# Side-chain swaps in a nanobody designed against an Rdx family protein

The target is an Rdx family protein from Natronomonas.

Target sequence: MVSVDIEYCAPCGLAGTAVTTRRVLVDRLRGYDEVDGVRVEPTHEMVFGVRVGGDRVWTVDPTDRVDPMEAVAAVRTWLRA

Starting nanobody, numbered sequentially along the chain: EVQLVESGGGLVQPGRSLTLSCAASGFTSSNDIMGWYRQAPGKQRELVAAILSGATRYADSVKGRFTISRDNAKNSIYLQMNSLRPEDTALYYCAKASSLEGRPTEASSYDYWGQGTQVTVSS

Backbone model:
């Protein structure tokens, strides 16, 4: 069992984006029984990234556009590895 | 178009270290799947290490000795090879997948390959 964790820069105003990304990941990871859950983790660091079992598999600059479907692809790729 | 250029290979004695570099040109992303593969004479190409963003995978034969890393500012990946053994002798290839749809540990997932750099570990 592994967790999926979304780290986001809370002072950057990315909480809404993190919640949206979580919802997309929950929906698109249906059928991956090894996934324990998808969590959001506020931080003061300038990051927006996704970890699987502690390994960062996807990251973007917090000032750039966040595309949740890119995060989905990265998580799926890593789970299949 | 994406081009990959390996460097850093050479002849070294057992127990020594080498660092391989792979410079990528063309369109790249910090989230691209990249990896190192190697091929010894008469053997099939095999995974050495793969990286997706900050997540890594290693062949069992190199775990604890080799480290893959990425420098996004230089569009480069590296392979630090410590405690080299004669059985590490091979042509080492840098590889990149064109999308996140592949599996990092499967050679067929990689669309771009460098020319390779020779590593020879011998007394």
């Amino acid at each position: 069992m592994v967790s999926v964790d979304i780290e986001y820069c809370a002072p950057c105003g990315l909480a809404g984006t993190a919640v949206t990304t979580r919802r997309v990941l929950v929906d698109r990871l249906r059928g991956y029984d090894e996934v324990d859950g998808v969590r959001v983790e506020p931080t003061h660091e300038m990051v927006f990234g996704v970890r699987v079992g502690g390994d960062r598999v996807w990251t973007v600059d917090p000032t750039d556009r966040v595309d949740p479907m890119e995060a989905v692809a990265a998580v799926r790729t890593w789970l299949r590895a | 178009e994406v081009q990959l250029v390996e460097s850093g290979g050479g002849l070294v004695q057992p127990g020594r270290s080498l660092t391989l570099s792979c410079a990528a040109s063309g369109f790249t992303s910090s989230n691209d799947i990249m990896g190192w593969y190697r091929q010894a004479p008469g053997k099939q190409r095999e995974l050495v290490a793969a990286i997706l963003s900050g997540a890594t995978r290693y062949a069992d034969s190199v775990k604890g000795r080799f480290t893959i890393s990425r420098d996004n500012a230089k569009n480069s990946i590296y392979l630090q090879m410590n405690s080299l053994r004669p059985e590490d002798t091979a042509l080492y290839y840098c590889a990149k997948a064109s999308s996140l749809e592949g599996r990092p540990t499967e050679a067929s997932s990689y669309d771009y390959w460098g020319q390779g750099t020779q590593v020879t570990v011998s007394s």

All structures and outcomes here come from computer predictions of the complex, and none has been measured.

## S53G

What happens when S53, in the binder's CDR2 loop, becomes glycine?

Prediction: S53G comes out behind the starting design, which remains the baseline. The serine rests against target V57, and without it the binder has no reliable placement. Glycine removes the side chain and frees the backbone, so either lost contact or a looser loop could be responsible.

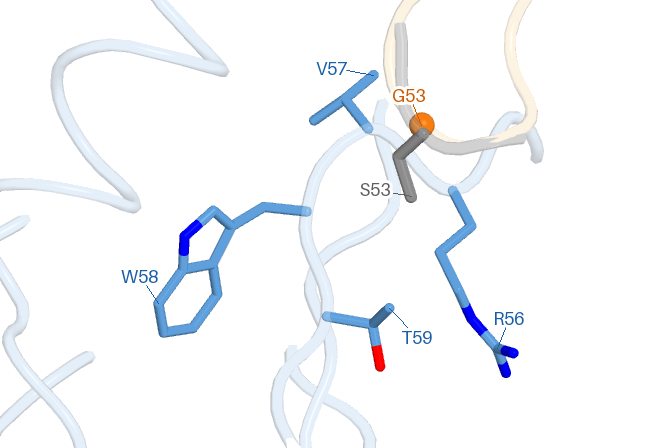
S53G beside target R56, V57, W58 and T59, with the old side chain in gray, the new residue in orange and the target's residues in blue. In every panel, a dashed line is a polar contact in that particular model; a bond that most other predictions lack is treated as absent in the text.

## T28I

Does isoleucine in place of the binder's T28, in CDR1, make a difference?

Prediction: T28I leaves the modelled interface about the same. Neither residue makes lasting contact with the target, so the added hydrophobic surface probably has nothing to pack against. The baseline keeps T28.

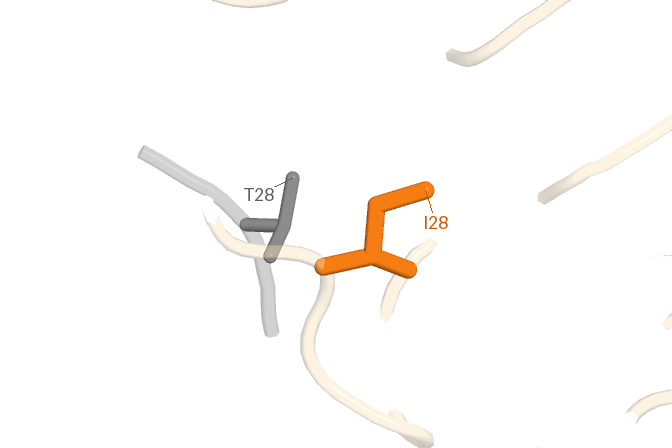
T28I, with no target residue near enough to be drawn.

## T56D

How does the design fare with aspartate replacing T56 in CDR2?

Prediction: With T56D the modelled interface deteriorates sharply, and the swap is dropped. The threonine only grazes target W78, yet the variant cannot be docked with confidence. So light a contact does not explain the loss. A charge beside the aromatic ring may be costly, or threonine may help shape the loop.

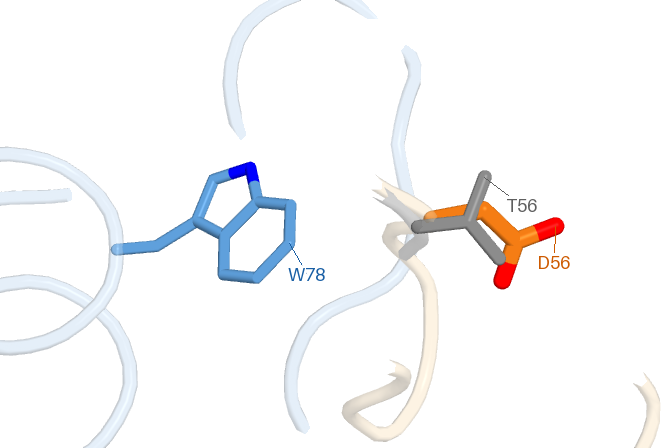
T56D laid onto the baseline's pose, near target W78.

## S30V

What follows from changing the binder's S30, in CDR1, to valine?

Prediction: S30V is predicted to be harmless, with no real gain. Serine and valine both just brush target T59, which suggests a rim position where polarity matters little. S30 stays.

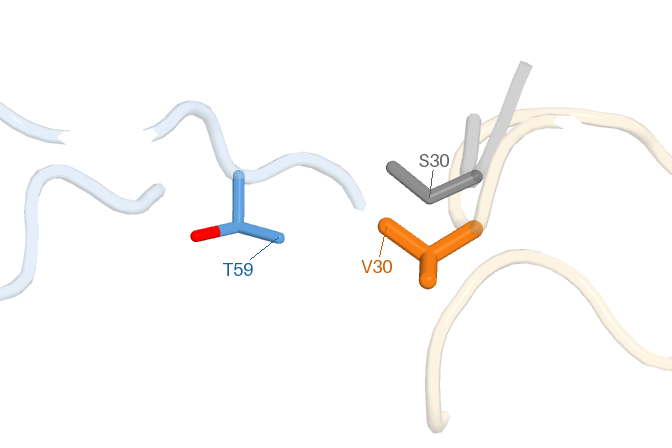
S30V next to target T59.

## P104V

The binder's P104 lies in CDR3. What does valine do there?

Prediction: P104V comes out ahead and joins the baseline. Proline lies against target T77, W78 and A81, where a helix runs into the chain's tail; valine keeps the contacts with W78 and A81. Nearby, binder L100 loses its backbone hydrogen bond to target T77 and packs against that residue instead. Removing proline's ring may let CDR3 settle differently while still offering a compact nonpolar side chain.

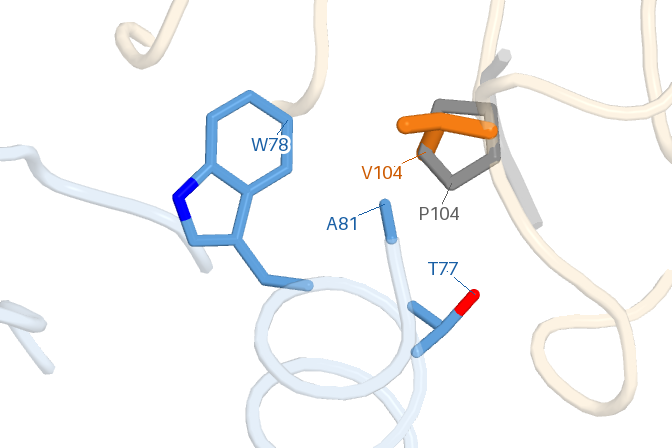
P104V with target T77, W78 and A81.

## S53R

What is the effect of a long, charged arginine at binder position 53?

Prediction: Computed binding falls steeply with S53R, so serine stays. In place of serine's contact with target V57, the model finds no dependable arrangement of the two proteins. Arginine probably needs more room than there is beside this strand of the target.

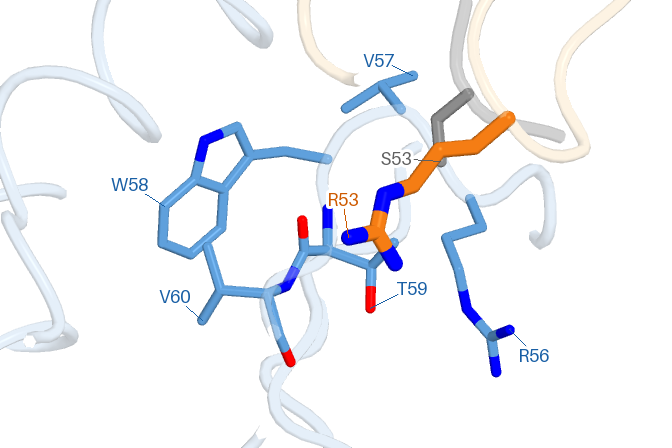
S53R superimposed on the baseline's pose, with target residues R56 through V60.

## L52V

How does the interface respond when L52 in CDR2 is shortened to valine?

Prediction: L52V lands far behind the baseline and is set aside. Leucine bridges target V57 on the strand and target A74 and W78 on the helix, whereas the valine variant has no convincing bound position. Valine is also hydrophobic, but is likely too short to span this patch.

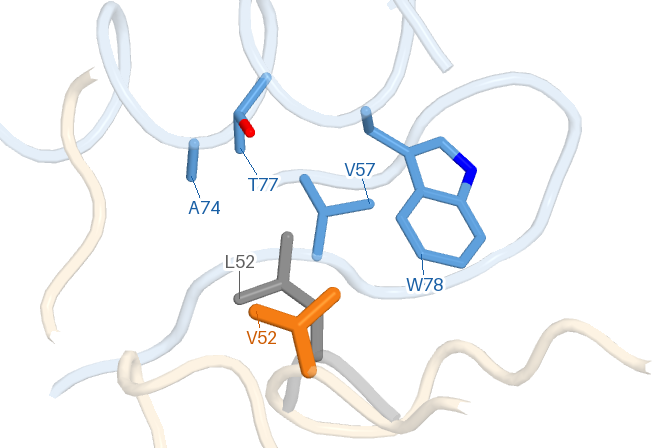
L52V laid onto the baseline's pose, among target V57, A74, T77 and W78.

## N31M

What if methionine replaces the binder's N31 in CDR1?

Prediction: N31M is predicted to be very harmful, and N31 is retained. Asparagine leans on target W58 and forms a hydrogen bond to the backbone of target T59. With methionine, the binder's placement becomes uncertain. Its nonpolar side chain cannot stand in for the amide in that bond, a plausible cause of the loss.

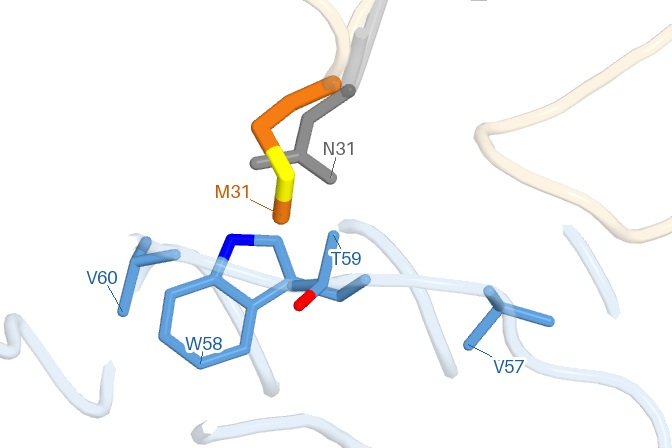
N31M overlaid on the baseline's pose, alongside target V57, W58, T59 and V60.

## G54E

What if glutamate replaces the binder's G54 in CDR2?

Prediction: The modelled interface improves greatly, and G54E is carried forward with P104V. Glycine offers only a hydrogen bond between its backbone and that of target R56. Glutamate preserves this bond, lies against the arginine and forms a salt bridge with it. The gain probably comes from adding packing and opposite charge where the backbones are already aligned.

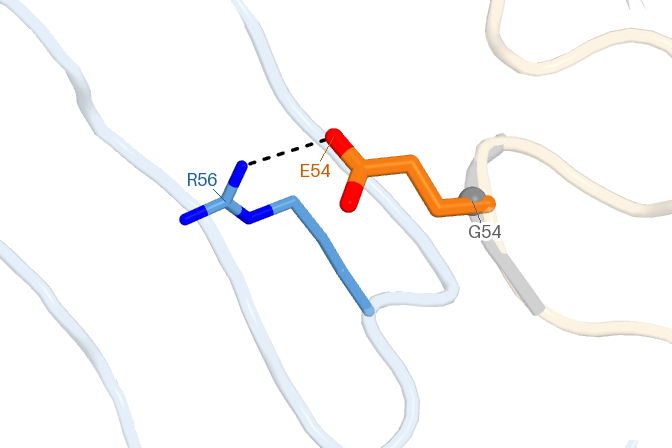
G54E with target R56.

## S53L

How does a hydrophobic leucine fare at binder position 53?

Prediction: S53L comes out far behind the new baseline and is not kept. Serine's partner, target V57, is nonpolar and might seem a natural match for leucine, but the variant yields no trustworthy complex. Since the charged arginine also does badly, size looks like the shared problem.

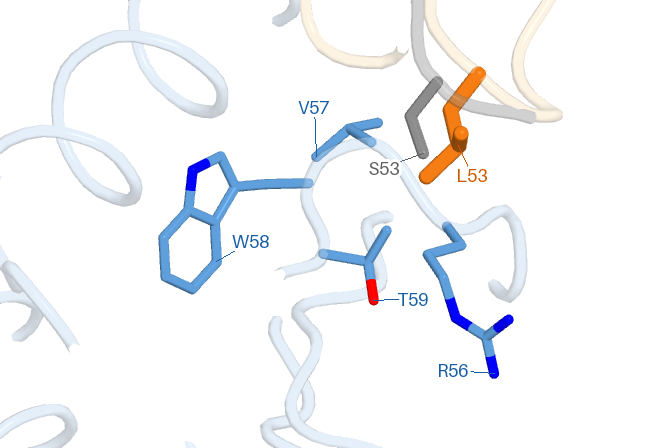
S53L beside target R56, V57, W58 and T59.

## T105L

What comes of swapping T105 in CDR3 for leucine?

Prediction: Computed binding goes down with T105L, so threonine remains. Both residues touch target A81, and the variant even adds packing between binder I33 and target T77. The contacts therefore do not account for the decline.

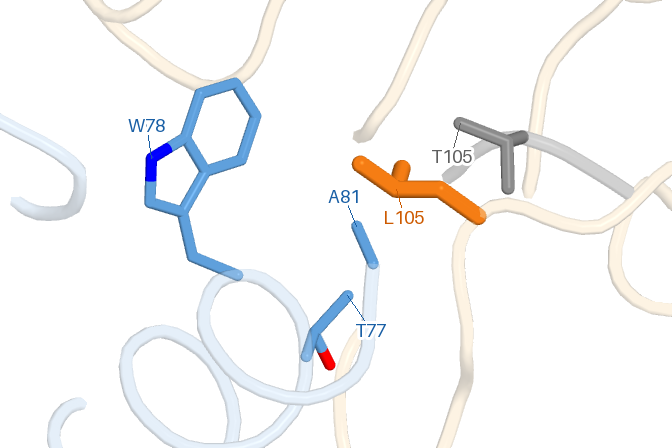
T105L near target T77, W78 and A81.

## L52I

Isoleucine is an isomer of leucine. Does the exchange matter at binder position 52?

Prediction: The modelled interface deteriorates with L52I, and the baseline keeps leucine. Isoleucine still meets target A74 and W78 but no longer reaches target V57. At target T77, binder I33 gains a contact while binder L100 loses one. Branching closer to the backbone seems to spoil the bridge from helix to strand, even at equal size.

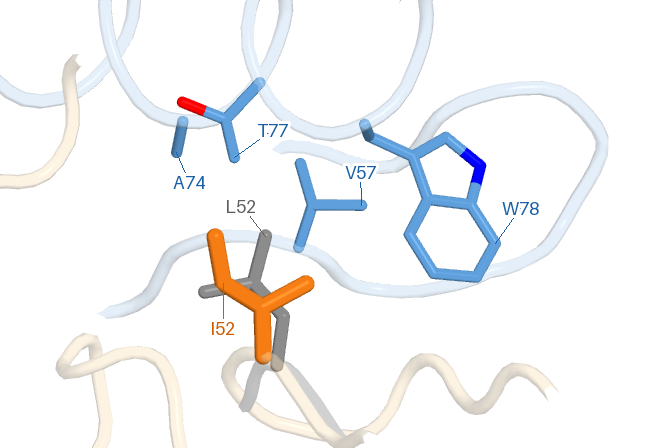
L52I among target V57, A74, T77 and W78.

## L52R

What does arginine do in place of the binder's L52?

Prediction: L52R is predicted to do serious harm and is discarded. Leucine's contacts with target V57, A74 and W78 give way to an ill-defined complex. Arginine has ample length, but it would probably have to bury a charge in a nonpolar patch.

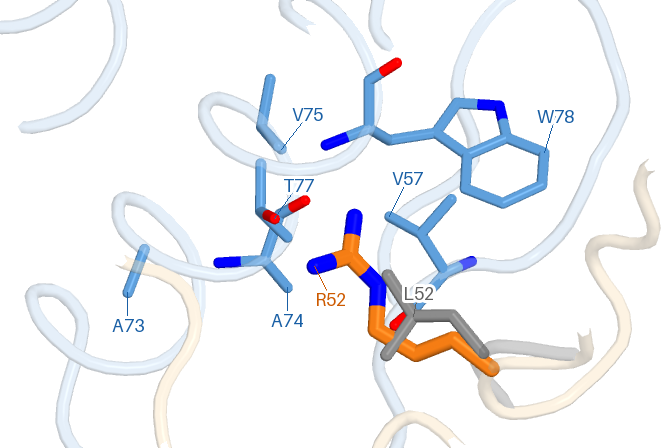
L52R laid onto the baseline's pose, with target residues including V57, A74, T77 and W78.

## L52V with E54 present

With E54 now in the binder, how does valine at position 52 compare?

Prediction: L52V again trails the baseline by a wide margin, and leucine stays. The model cannot settle on where the binder sits once leucine's link between target V57, A74 and W78 is removed. The nearby salt bridge apparently cannot make up for that packing.

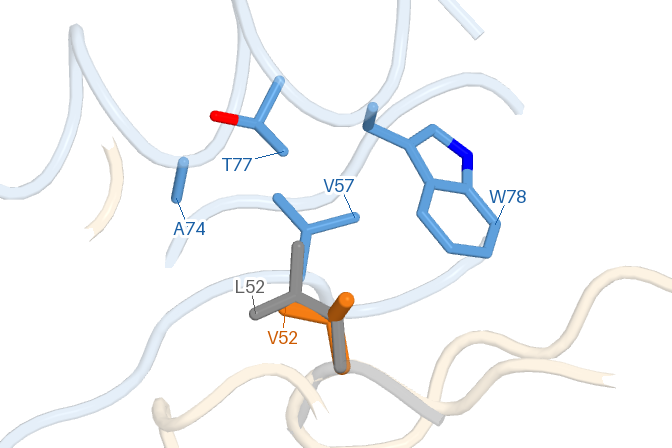
L52V with target V57, A74, T77 and W78.

## S53F

What happens when the binder's S53 becomes an aromatic phenylalanine?

Prediction: S53F sends computed binding far down and is left out. Serine fits against target V57, while phenylalanine leaves the docking unresolved. Arginine, leucine and phenylalanine all cost more than glycine does, which suggests a tight space that suits a small side chain better than none.

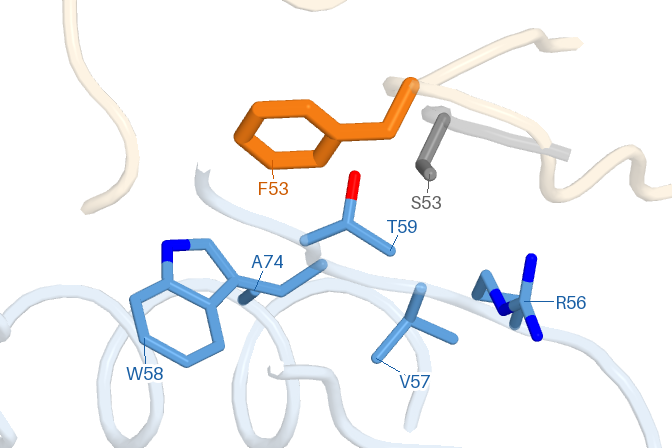
S53F near target R56, V57, W58, T59 and A74.

## I33L

Does exchanging isoleucine for leucine matter at binder position 33, in CDR1?

Prediction: I33L is predicted to be helpful and enters the baseline alongside P104V and G54E. Although I33 packs against target T77 in the starting design, by this stage it only skims that residue, as does leucine. The new contact appears elsewhere, between binder A55 and target V57. Leucine may act indirectly, by adjusting how the neighbouring CDR2 loop sits.

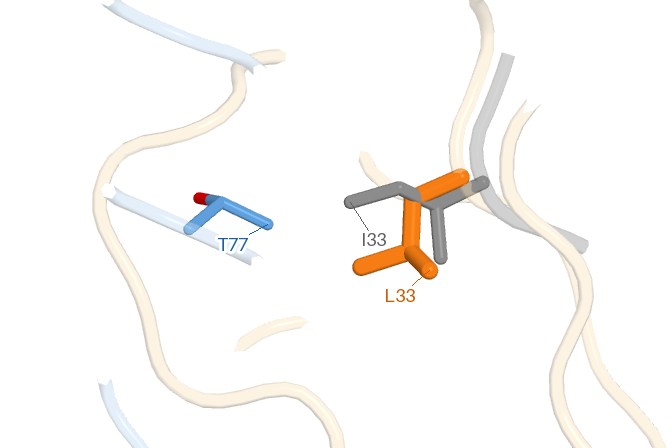
I33L next to target T77.

## L52Y

How does the design respond to tyrosine at binder position 52?

Prediction: L52Y comes out far behind, leaving the baseline unchanged. Leucine nestles among target V57, A74 and W78, but no credible bound arrangement emerges with tyrosine. Its rigid ring and polar tip probably fit poorly in a site that also disfavors shorter, differently branched and charged side chains.

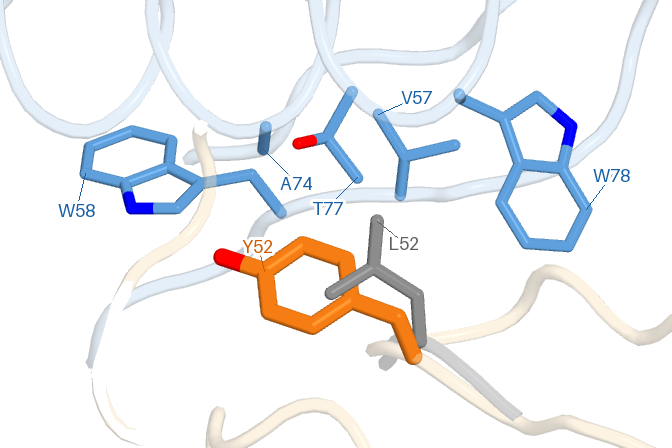
L52Y superimposed on the baseline's pose, with target V57, W58, A74, T77 and W78.

## A55G

What is the effect of trimming the binder's A55, in CDR2, to glycine?

Prediction: Computed binding holds about level with A55G, so the baseline keeps alanine. Glycine gives up the packing against target D55, V57 and W78 but retains the backbone hydrogen bond with target R56. The backbone seems to matter more here than the methyl group.

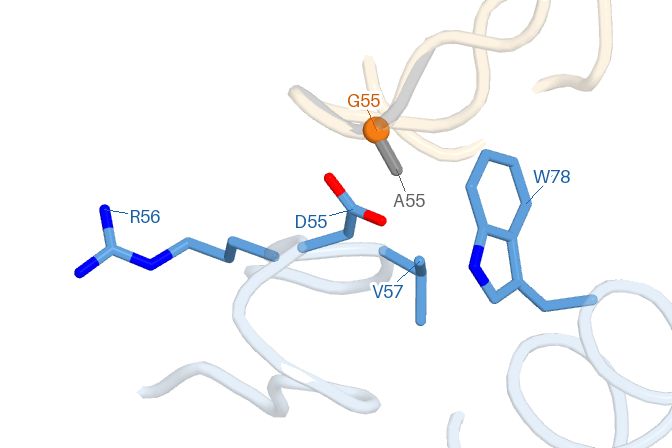
A55G with target D55, R56, V57 and W78.

## The design with I33L, G54E and P104V

The best design in the series carries I33L, G54E and P104V. It comes out far ahead of the start in the prediction, and its interface is modelled with confidence.

Final sequence: EVQLVESGGGLVQPGRSLTLSCAASGFTSSNDLMGWYRQAPGKQRELVAAILSEATRYADSVKGRFTISRDNAKNSIYLQMNSLRPEDTALYYCAKASSLEGRVTEASSYDYWGQGTQVTVSS

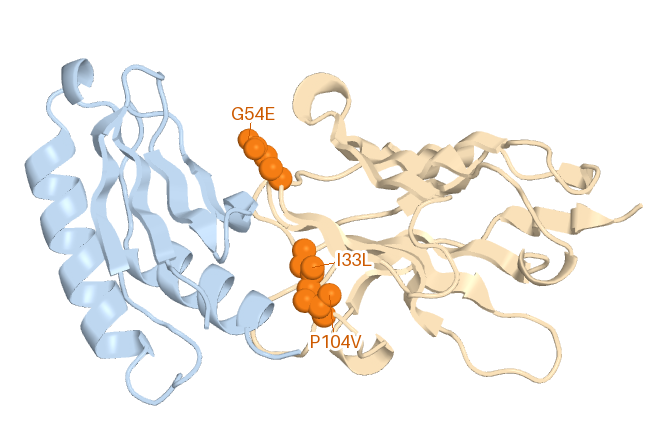
The whole final complex, with the target in pale blue, the binder in pale orange and the side chains that differ from the start as orange spheres.

## What this target wants from a binder

The predictions favor a binder that grips both the target's strand from D55 to T59 and its helix from A73 to W78. Along the strand, binder positions 54 and 55 form backbone hydrogen bonds with target R56. Glutamate is favored at 54, where it pairs with that arginine, and either alanine or glycine serves at 55. Binder position 53 prefers a small serine against target V57, while position 31 suits an asparagine that can bond to the backbone of target T59.

Between strand and helix, binder L52 outperforms every replacement tried, apparently because it has the right reach, shape and nonpolar character. On the helix, the final model has binder L100 against target A73, A74 and T77, and binder V104, preferred over proline, against target T77 and W78. Leucine is favored at binder position 33 despite little direct contact. Binder R57 also engages target W78, and binder residues 101 to 103 meet target R80, though these positions, like L100, are untested by swaps.

The predictions argue against bulk or glycine at binder position 53, departures from leucine at 52, methionine at 31, aspartate at 56 and leucine at 105. The hydrophobic swaps at the binder's peripheral positions 28 and 30 bring no predicted benefit.